# Minibinder interactions with a Leeuwenhoekiella DUF3828 protein

The starting design is an 83-residue minibinder that rests mainly by its second and fourth helices against a DUF3828 domain-containing protein from Leeuwenhoekiella. All structures and outcomes here come from computation, with no experimental test.

Target: MKKAYFIVLLLAFNVAYSQENEQEKMISRFVLDLFDKSIDPEIVFDEYISTDQEDNLKASATKRKKLVIQIIKETRKNKKDNGWLIPNPEIRKLDDPKVFPYEEVKGLSEIQLQFNTSGEFKDRIYVLTNDKETEILQYFLMSEDKMKIKSFTLFVKAKNSGWFFQY

Starting binder: MEIILNLSEKLLNPFEDYDPTVVRAFIFLESLMKDKGFSDEKKKKYLERLLTKIAKYLRNEDADDEEVNNVFIEVMVEVADKE

The predicted pose of the binder on its target:
Amino acid sequence: MKKAYFIVLLLAFNVAYSQENEQEKMISRFVLDLFDKSIDPEIVFDEYISTDQEDNLKASATKRKKLVIQIIKETRKNKKDNGWLIPNPEIRKLDDPKVFPYEEVKGLSEIQLQFNTSGEFKDRIYVLTNDKETEILQYFLMSEDKMKIKSFTLFVKAKNSGWFFQY
Amino acid sequence: MEIILNLSEKLLNPFEDYDPTVVRAFIFLESLMKDKGFSDEKKKKYLERLLTKIAKYLRNEDADDEEVNNVFIEVMVEVADKE
């Protein structure tokens, strides 16, 4: 009886631990699919992106979906290393994108993320690094339930102060 | 791209403290309008509207990020929704 209970606890612990890595795996897959021209951008949106936020924006969820699909298309076309609004084209060279919770690697961050207007997002922020884990290549904000990506783009102001572009 | 270069010159002098992300947002919008087949006159109209709305926020270090976000969303979504 005690051994069986202990085994159930170990299994529950392993399941909980595996679920905590679920966001990292999902974002890694998103990065691969984002640059995969064989996948319809709308399918990428439907699988990975959430627009379920309170409608402080004038545009409908349908119109915001159209915008994000266009951002995905521009990401695939982009060939320049130009800031944080459109993902860096070097990311497409990554065979196995390495994703971490922001808090684990925030010492690498060149961007001072603004949390005041974006709410308290710290546990919802994930980052993509290079293979050597020496540089952050992309920032991701997850939805509240952490099942989908809320934003993968930033606006950056002076002194490298940035916030997630809300769509 | 010529429209963006003209607006970029107007932006750079009063906004040199901003990272080029703002300039790239204008380039994104121009690229989107090009993909939609907008005339140069129509592209200039939307880019000037965005510039006018955002300029007051970009000159102010204390600019409200949510207000800046709302301006970009309003213009970008309108263009994205056009056929």
């Amino acid at each position: 009886m005690k051994k069986a209970y202990f085994i159930v606890l170990l299994l529950a612990f392993n399941v909980a631990y595996s679920q905590e890595n679920e966001q990292e795996k999902m974002i890694s897959r998103f990065v691969l699919d984002l640059f995969d021209k064989s996948i319809d951008p709308e399918i990428v949106f439907d699988e990975y992106i959430s627009t379920d936020q309170e409608d402080n924006l004038k545009a409908s969820a349908t119109k915001r979906k159209k915008l994000v699909i266009q951002i995905i298309k521009e990401t695939r076309k982009n060939k320049k290393d130009n800031g944080w609004l459109i993902p860096n084209p070097e990311i497409r060279k990554l065979d196995d994108p390495k994703v971490f919770p922001y808090e684990e690697v925030k010492g690498l961050s060149e961007i001072q993320l603004q949390f005041n207007t974006s709410g308290e997002f710290k546990d919802r922020i994930y980052v993509l690094t290079n293979d050597k884990e020496t540089e952050i290549l992309q920032y991701f904000l997850m939805s509240e339930d952490k099942m989908k990506i809320k934003s993968f783009t930033l606006f950056v102001k002076a002194k490298n102060s940035g916030w997630f572009f809300q769509y | 791209m010529e429209i963006i270069l003209n607006l970029s010159e107007k932006l750079l002098n009063p906004f040199e403290d901003y990272d080029p992300t703002v300039v790239r947002a204008f380039i994104f919008l121009e690229s989107l309008m090009k993909d939609k087949g907008f005339s140069d006159e129509k592209k200039k109209k939307y880019l000037e509207r965005l510039l006018t709305k955002i300029a007051k926020y970009l000159r102010n270090e204390d600019a409200d990020d949510e207000e800046v976000n709302n301006v970009f969303i309003e213009v970008m979504v309108e263009v994205a929704d056009k056929e």

On helix 2, binder F28 lies against target L67, I71 and E74, while binder D35 sits near both target E74 and K77. On helix 4, binder F72, I73 and M76 surround target F165. Each replacement is made in the parent, meaning the best binder so far.

## R24→L + F28→L + N70→Q

This variant should bind about as well as the parent, which is kept. Both new leucines reach target W84, and Q70 hydrogen-bonds to the backbone of target N56 and K58. Position 28, however, gives up target L67 and E74, so gains and losses may cancel.

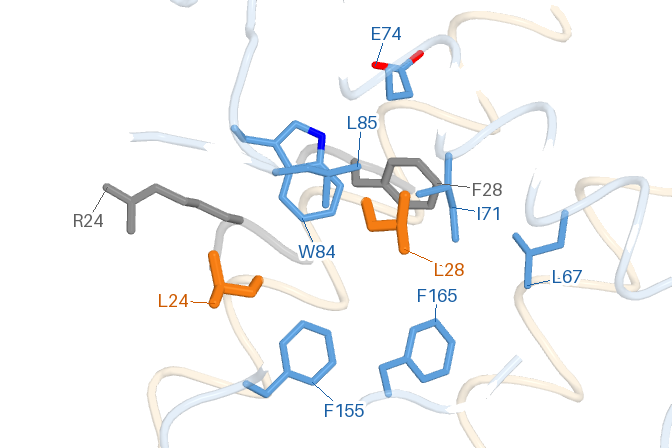
R24→L and F28→L near target I71, W84 and F155, with old side chains gray, new ones orange and target residues blue. Here and below, any dashes link polar atoms that lie close in one sampled model; the text goes by what most predictions agree on, which may be fewer bonds.

## V23→S + R24→P + D65→M + I73→L

The predicted interface is more stable, and this variant becomes the parent. Binder L73 keeps target F165 and Y167 and adds L57, A59 and R64, suggesting that leucine's shape suits this pocket. Binder P24 meets target W84, and M65 trades a salt bridge with target K157 for contact with F115. S23 makes no steady contact. The credit cannot be assigned to any one replacement.

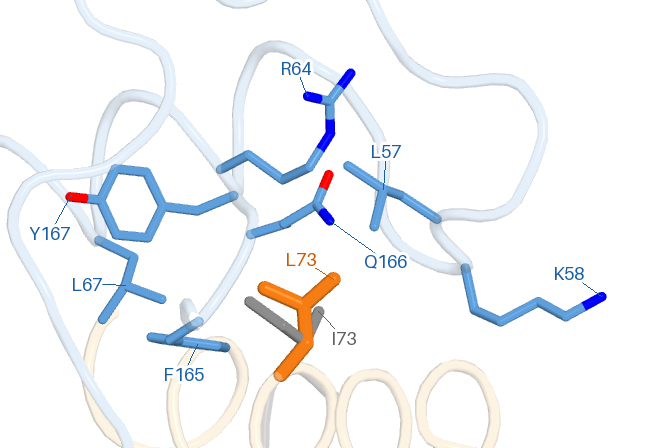
I73→L among target L57, R64, F165 and Y167.

## L32→V + N69→Q + L73→I

Computed binding strength falls sharply. With isoleucine restored, binder position 73 touches only target F165, perhaps because branching near the backbone limits its reach. Binder Q69 keeps the hydrogen bond to the backbone of target Q166 but no longer packs against that residue, and V32 adds target E74.

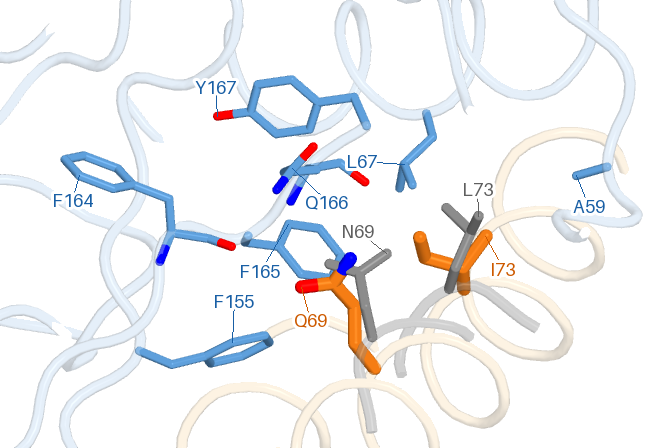
L73→I and N69→Q near target F165, Q166 and Y167.

## L32→A + F72→Y + E74→D

With these replacements the binder is expected to bind better, and all are carried forward. Binder Y72 spans target F155, W163 and F165, where the parent's phenylalanine touches only F155. This broader aromatic contact is a plausible contributor, though it is not tested alone. Binder A32 retains target Q70, and D74 makes no steady contact.

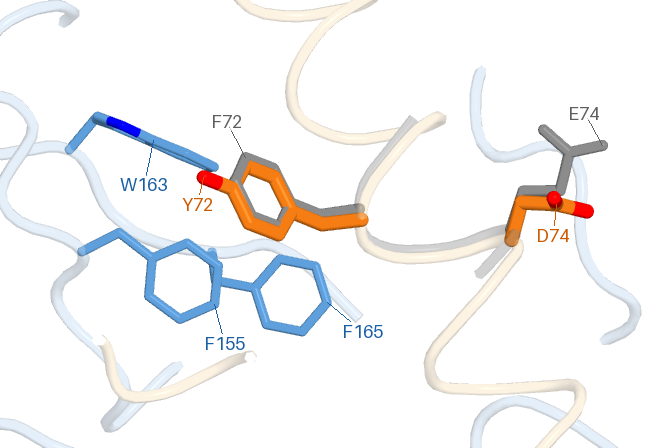
F72→Y and E74→D, with target F155, W163 and F165.

## A32→R + E61→V + L73→K

According to the prediction, this variant binds far worse than the parent. No reliable complex emerges, so its contacts are unknown. Lysine at binder position 73 would bring a charge into a largely hydrophobic pocket beside target R64, a possible cause among several.

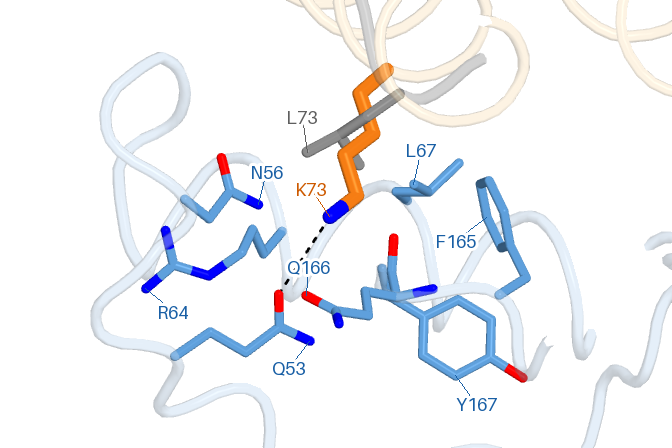
L73→K near target R64, F165 and Y167.

## F28→I + N70→R + D81→E

Modelled affinity is greatly reduced. Binder I28 holds only target I71, whereas the phenylalanine ring also covers L67, Q70 and E74. Binder R70 loses the hydrogen bonds to the backbone of target N56 and K58, and E81 moves its salt bridge from target K66 to K63. Lost packing and lost hydrogen bonds may both matter.

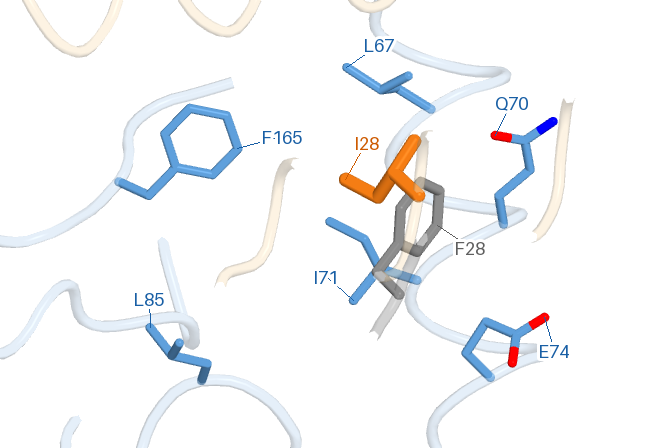
F28→I beside target L67, Q70, I71 and E74.

## P24→F + Y72→N + M76→Y

This variant should bind much less tightly, and its position on the target is uncertain. In the parent, binder P24, Y72 and M76 together cover target L67, W84, L85, F155, W163 and F165. Removing the ring at 72 while adding bulk at 24 and 76 plausibly spoils that fit.

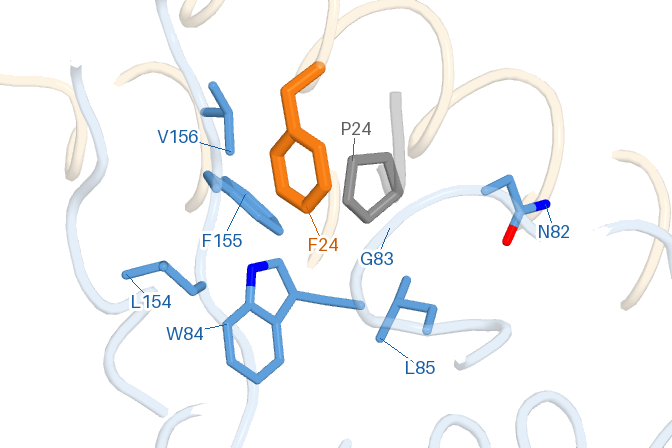
P24→F near target W84, L85 and F155, with the variant laid onto the parent's pose.

## D35→M

The interface is plausibly more stable after this replacement, which gives the new parent. Aspartate forms a salt bridge with target K77 but lies close to the like-charged target E74. Methionine gives up the salt bridge, removes the repulsion and packs against target E74 and W84, apparently a worthwhile exchange.

The binder also shifts. Its F28 leaves target L67 and Q70 and gains F155, its A32 meets target W84, and the backbone of its Y57, on helix 3, hydrogen-bonds to target K157.

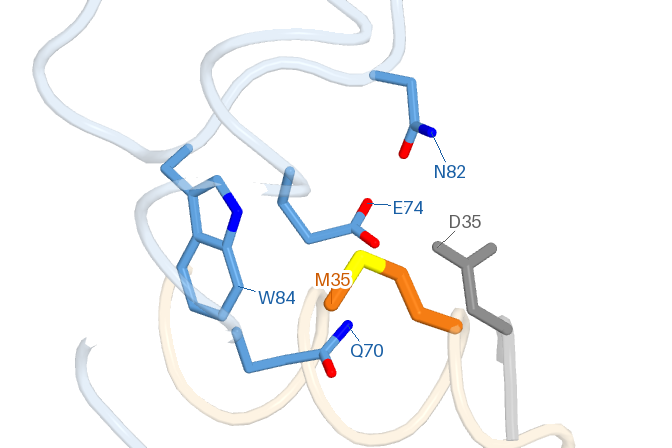
D35→M near target E74 and W84, with the old binder laid onto the new pose.

## Y57→F

Predicted binding strength drops steeply. Binder Y57 lies against target K157 and W163, but F57 has no steady contact. The pose changes, and hydrogen bonds from binder N60 to target K157 and binder N69 to target W163 disappear. Only a hydroxyl is removed, yet tyrosine's own hydrogen bond to K157 uses its backbone, so the contacts do not show why the hydroxyl matters.

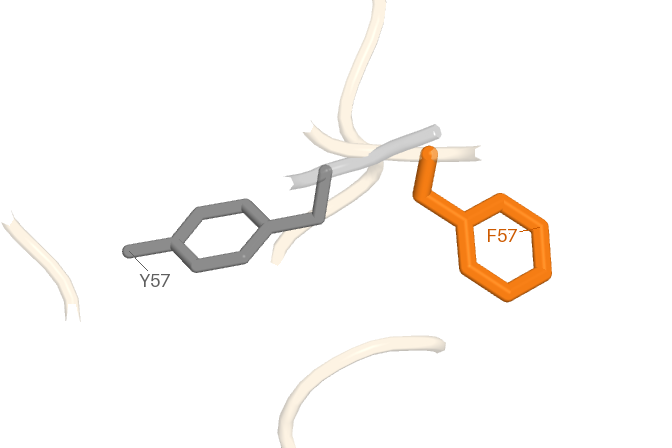
Y57→F, with the old binder laid onto the new pose and no target residue close enough to draw.

## I27→F

With this replacement the binder is expected to bind much worse. Binder I27 has no steady target contact, and F27 only grazes target D81. The larger ring may force the accompanying change in pose, but the contacts leave the loss unexplained.

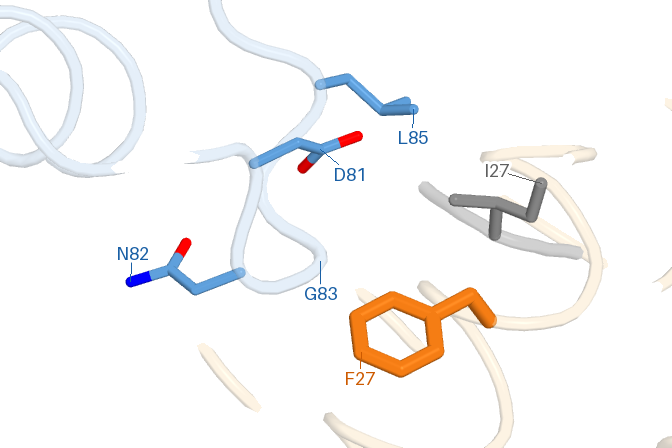
I27→F near target D81, N82 and L85.

## P24→Q + A25→V + Y57→W + M65→E

The prediction places this variant far below the parent. In a shifted pose, binder positions 24, 25 and 57 all lose their hold on the target patch formed by F155, K157 and W163. Binder E65 gains a salt bridge with target K157 while leaving N116 and S118, which seems too little to offset the lost packing.

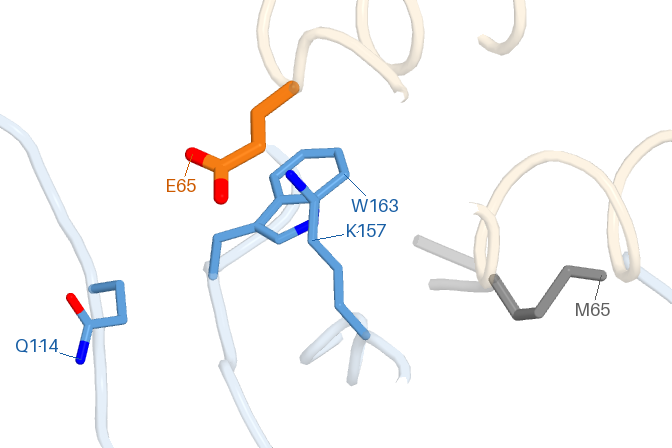
M65→E near target K157 and W163, with the old binder laid onto the new pose.

## E2→Q + L11→F + E66→D + D81→A

Computed affinity is reduced. Binder Q2 removes a like-charge approach to target D81, D66 adds a hydrogen bond to target S118, and F11 makes no steady contact. Against those gains, binder A81 cannot form the salt bridge with target K66, and the shifted pose separates binder A32 and M76 from target W84.

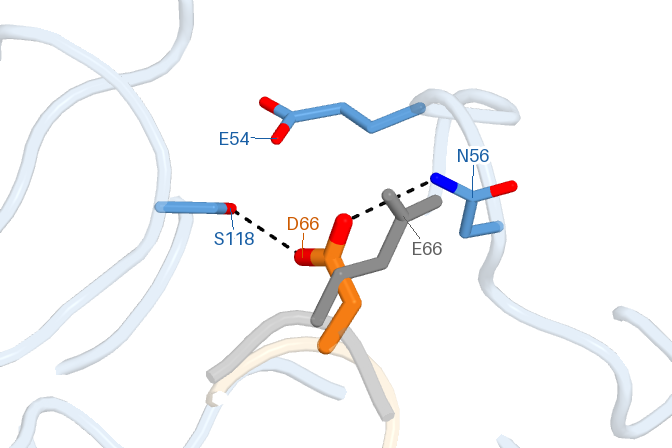
E66→D beside target N56 and S118.

## E2→M + L11→F + M65→A + Y72→N

This variant should bind far less tightly. Binder A65 keeps target W163 but falls short of N116 and S118, while N72 retains only target F155. Neither M2 nor F11 makes steady contact. The binder shifts, probably in part because shorter side chains cover less of the target's aromatic surface.

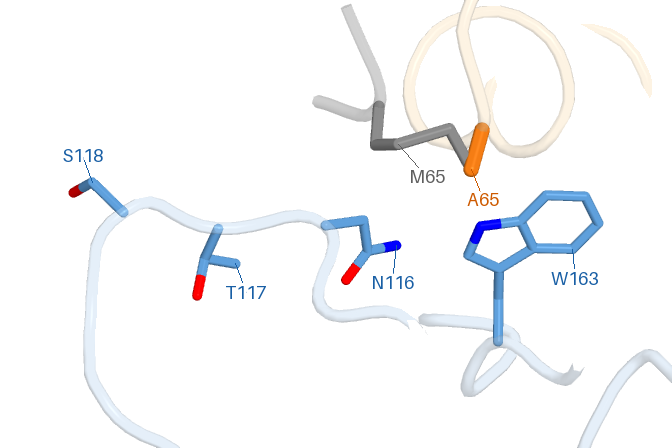
M65→A near target N116, S118 and W163.

## Y72→L

The modelled interface is much less stable. Leucine still touches target F155, W163 and F165, but the binder moves, losing its N69 hydrogen bond to target W163 and its A32 and M76 contacts with target W84. Hydrophobicity alone appears insufficient at position 72, where a flat ring may set how the binder sits.

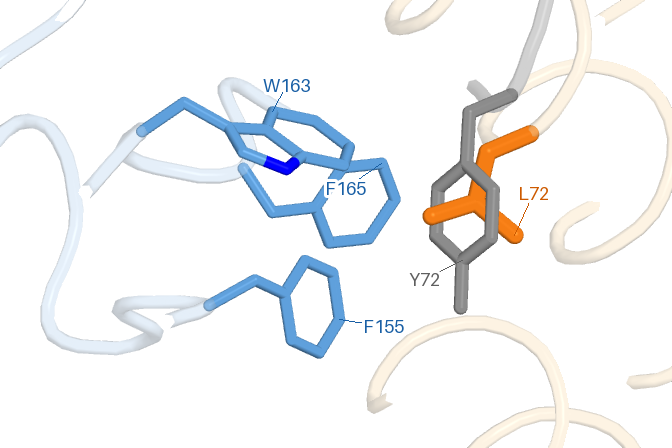
Y72→L against target F155, W163 and F165.

## I4→K + L7→I + L11→Y + A32→V

Expected binding strength declines markedly. In a changed pose, binder K4 forms a backbone hydrogen bond with target Q114, Y11 meets target E110, and I7 brushes target K159. Meanwhile binder V32 loses target W84, and F28 loses target I71 and L85. The new peripheral contacts seem a poor substitute for helix 2 packing.

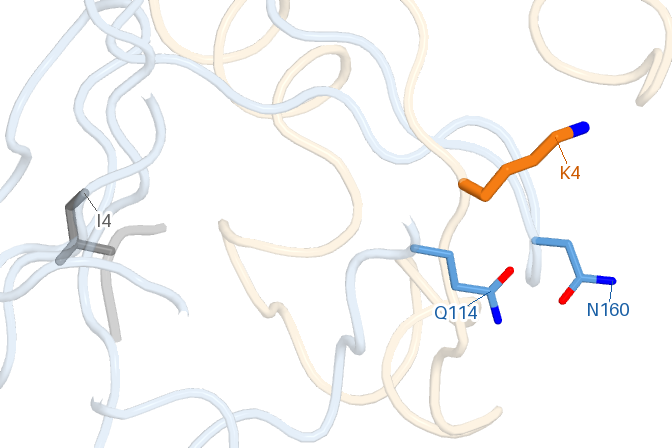
I4→K near target Q114 and N160, with the old binder laid onto the new pose.

## P20→V

This replacement is predicted to make binding much worse. Neither residue makes steady target contact, yet the pose shifts and binder A25, F28 and A32 lose target F155, L85 and W84, respectively. Proline restricts the backbone and may hold the loop before helix 2 in a useful shape.

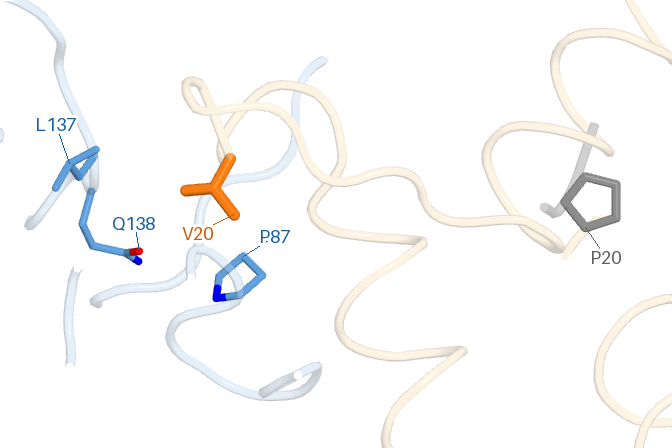
P20→V near target P87, L137 and Q138, with the old binder laid onto the new pose.

## P14→D + I27→T + M35→I + Y57→D

According to the prediction, this variant binds far more weakly. The binder shifts, its I35 leaves target E74 and W84 to skim N82 and G83, and its D57 loses target K157 and W163. Binder T27 only grazes target L85, and D14 makes no steady contact. The losses at 35 and 57 are likely contributors.

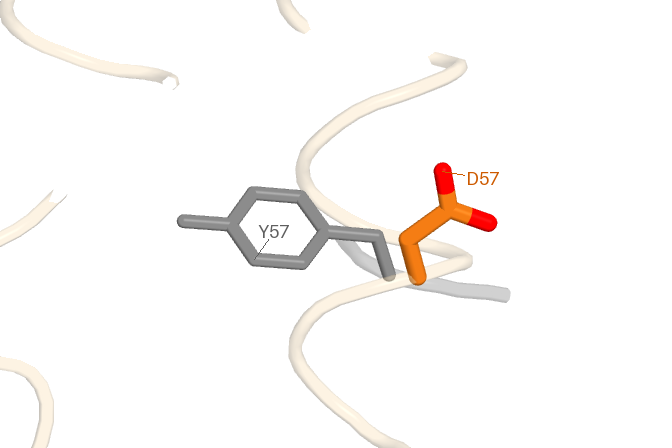
Y57→D, with the old binder laid onto the new pose and no target residue close enough to draw.

## The final design and the target's preferences

The best design is the D35→M variant, carrying V23→S + R24→P + L32→A + D35→M + D65→M + F72→Y + I73→L + E74→D. It is predicted to bind far better than the start, with a confidently modelled interface.

Final binder: MEIILNLSEKLLNPFEDYDPTVSPAFIFLESAMKMKGFSDEKKKKYLERLLTKIAKYLRNEDADMEEVNNVYLDVMVEVADKE

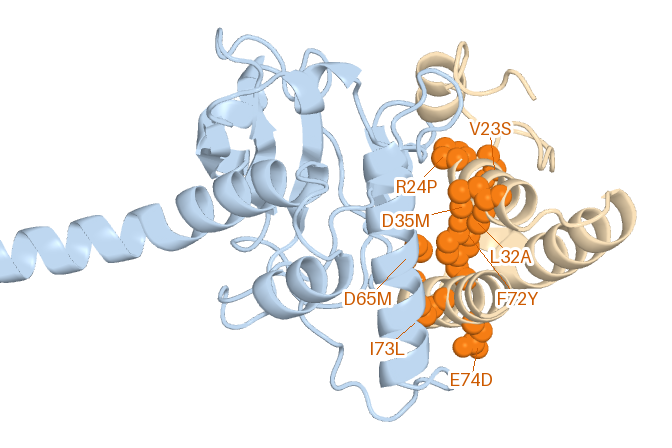
The final complex, with the target pale blue, the binder pale orange and side chains that differ from the start as orange spheres.

The predictions favor close hydrophobic coverage of target W84, F155, W163 and F165. On binder helix 4, that means an aromatic ring at 72, best seen with tyrosine, leucine at 73 and methionines at 65 and 76. On helix 2, it means compact residues at 24, 25 and 32, phenylalanine at 28, and uncharged methionine at 35 beside target E74. Binder Y57 lies against target K157 and W163, while N60, N69 and D81 supply polar contacts to target K157, W163 and K66, respectively.

Single replacements give the firmest evidence, supporting binder M35, Y57 and Y72, along with P20 and I27, which make no steady target contact. The other preferences rest on combined replacements and modelled contacts. The predictions disfavor an acidic residue at 35, a bulky ring at 27, loss of the proline at 20 and loss of the tyrosines at 57 or 72. More tentatively, they disfavor isoleucine or lysine at 73, and new edge contacts gained at the expense of the hydrophobic center.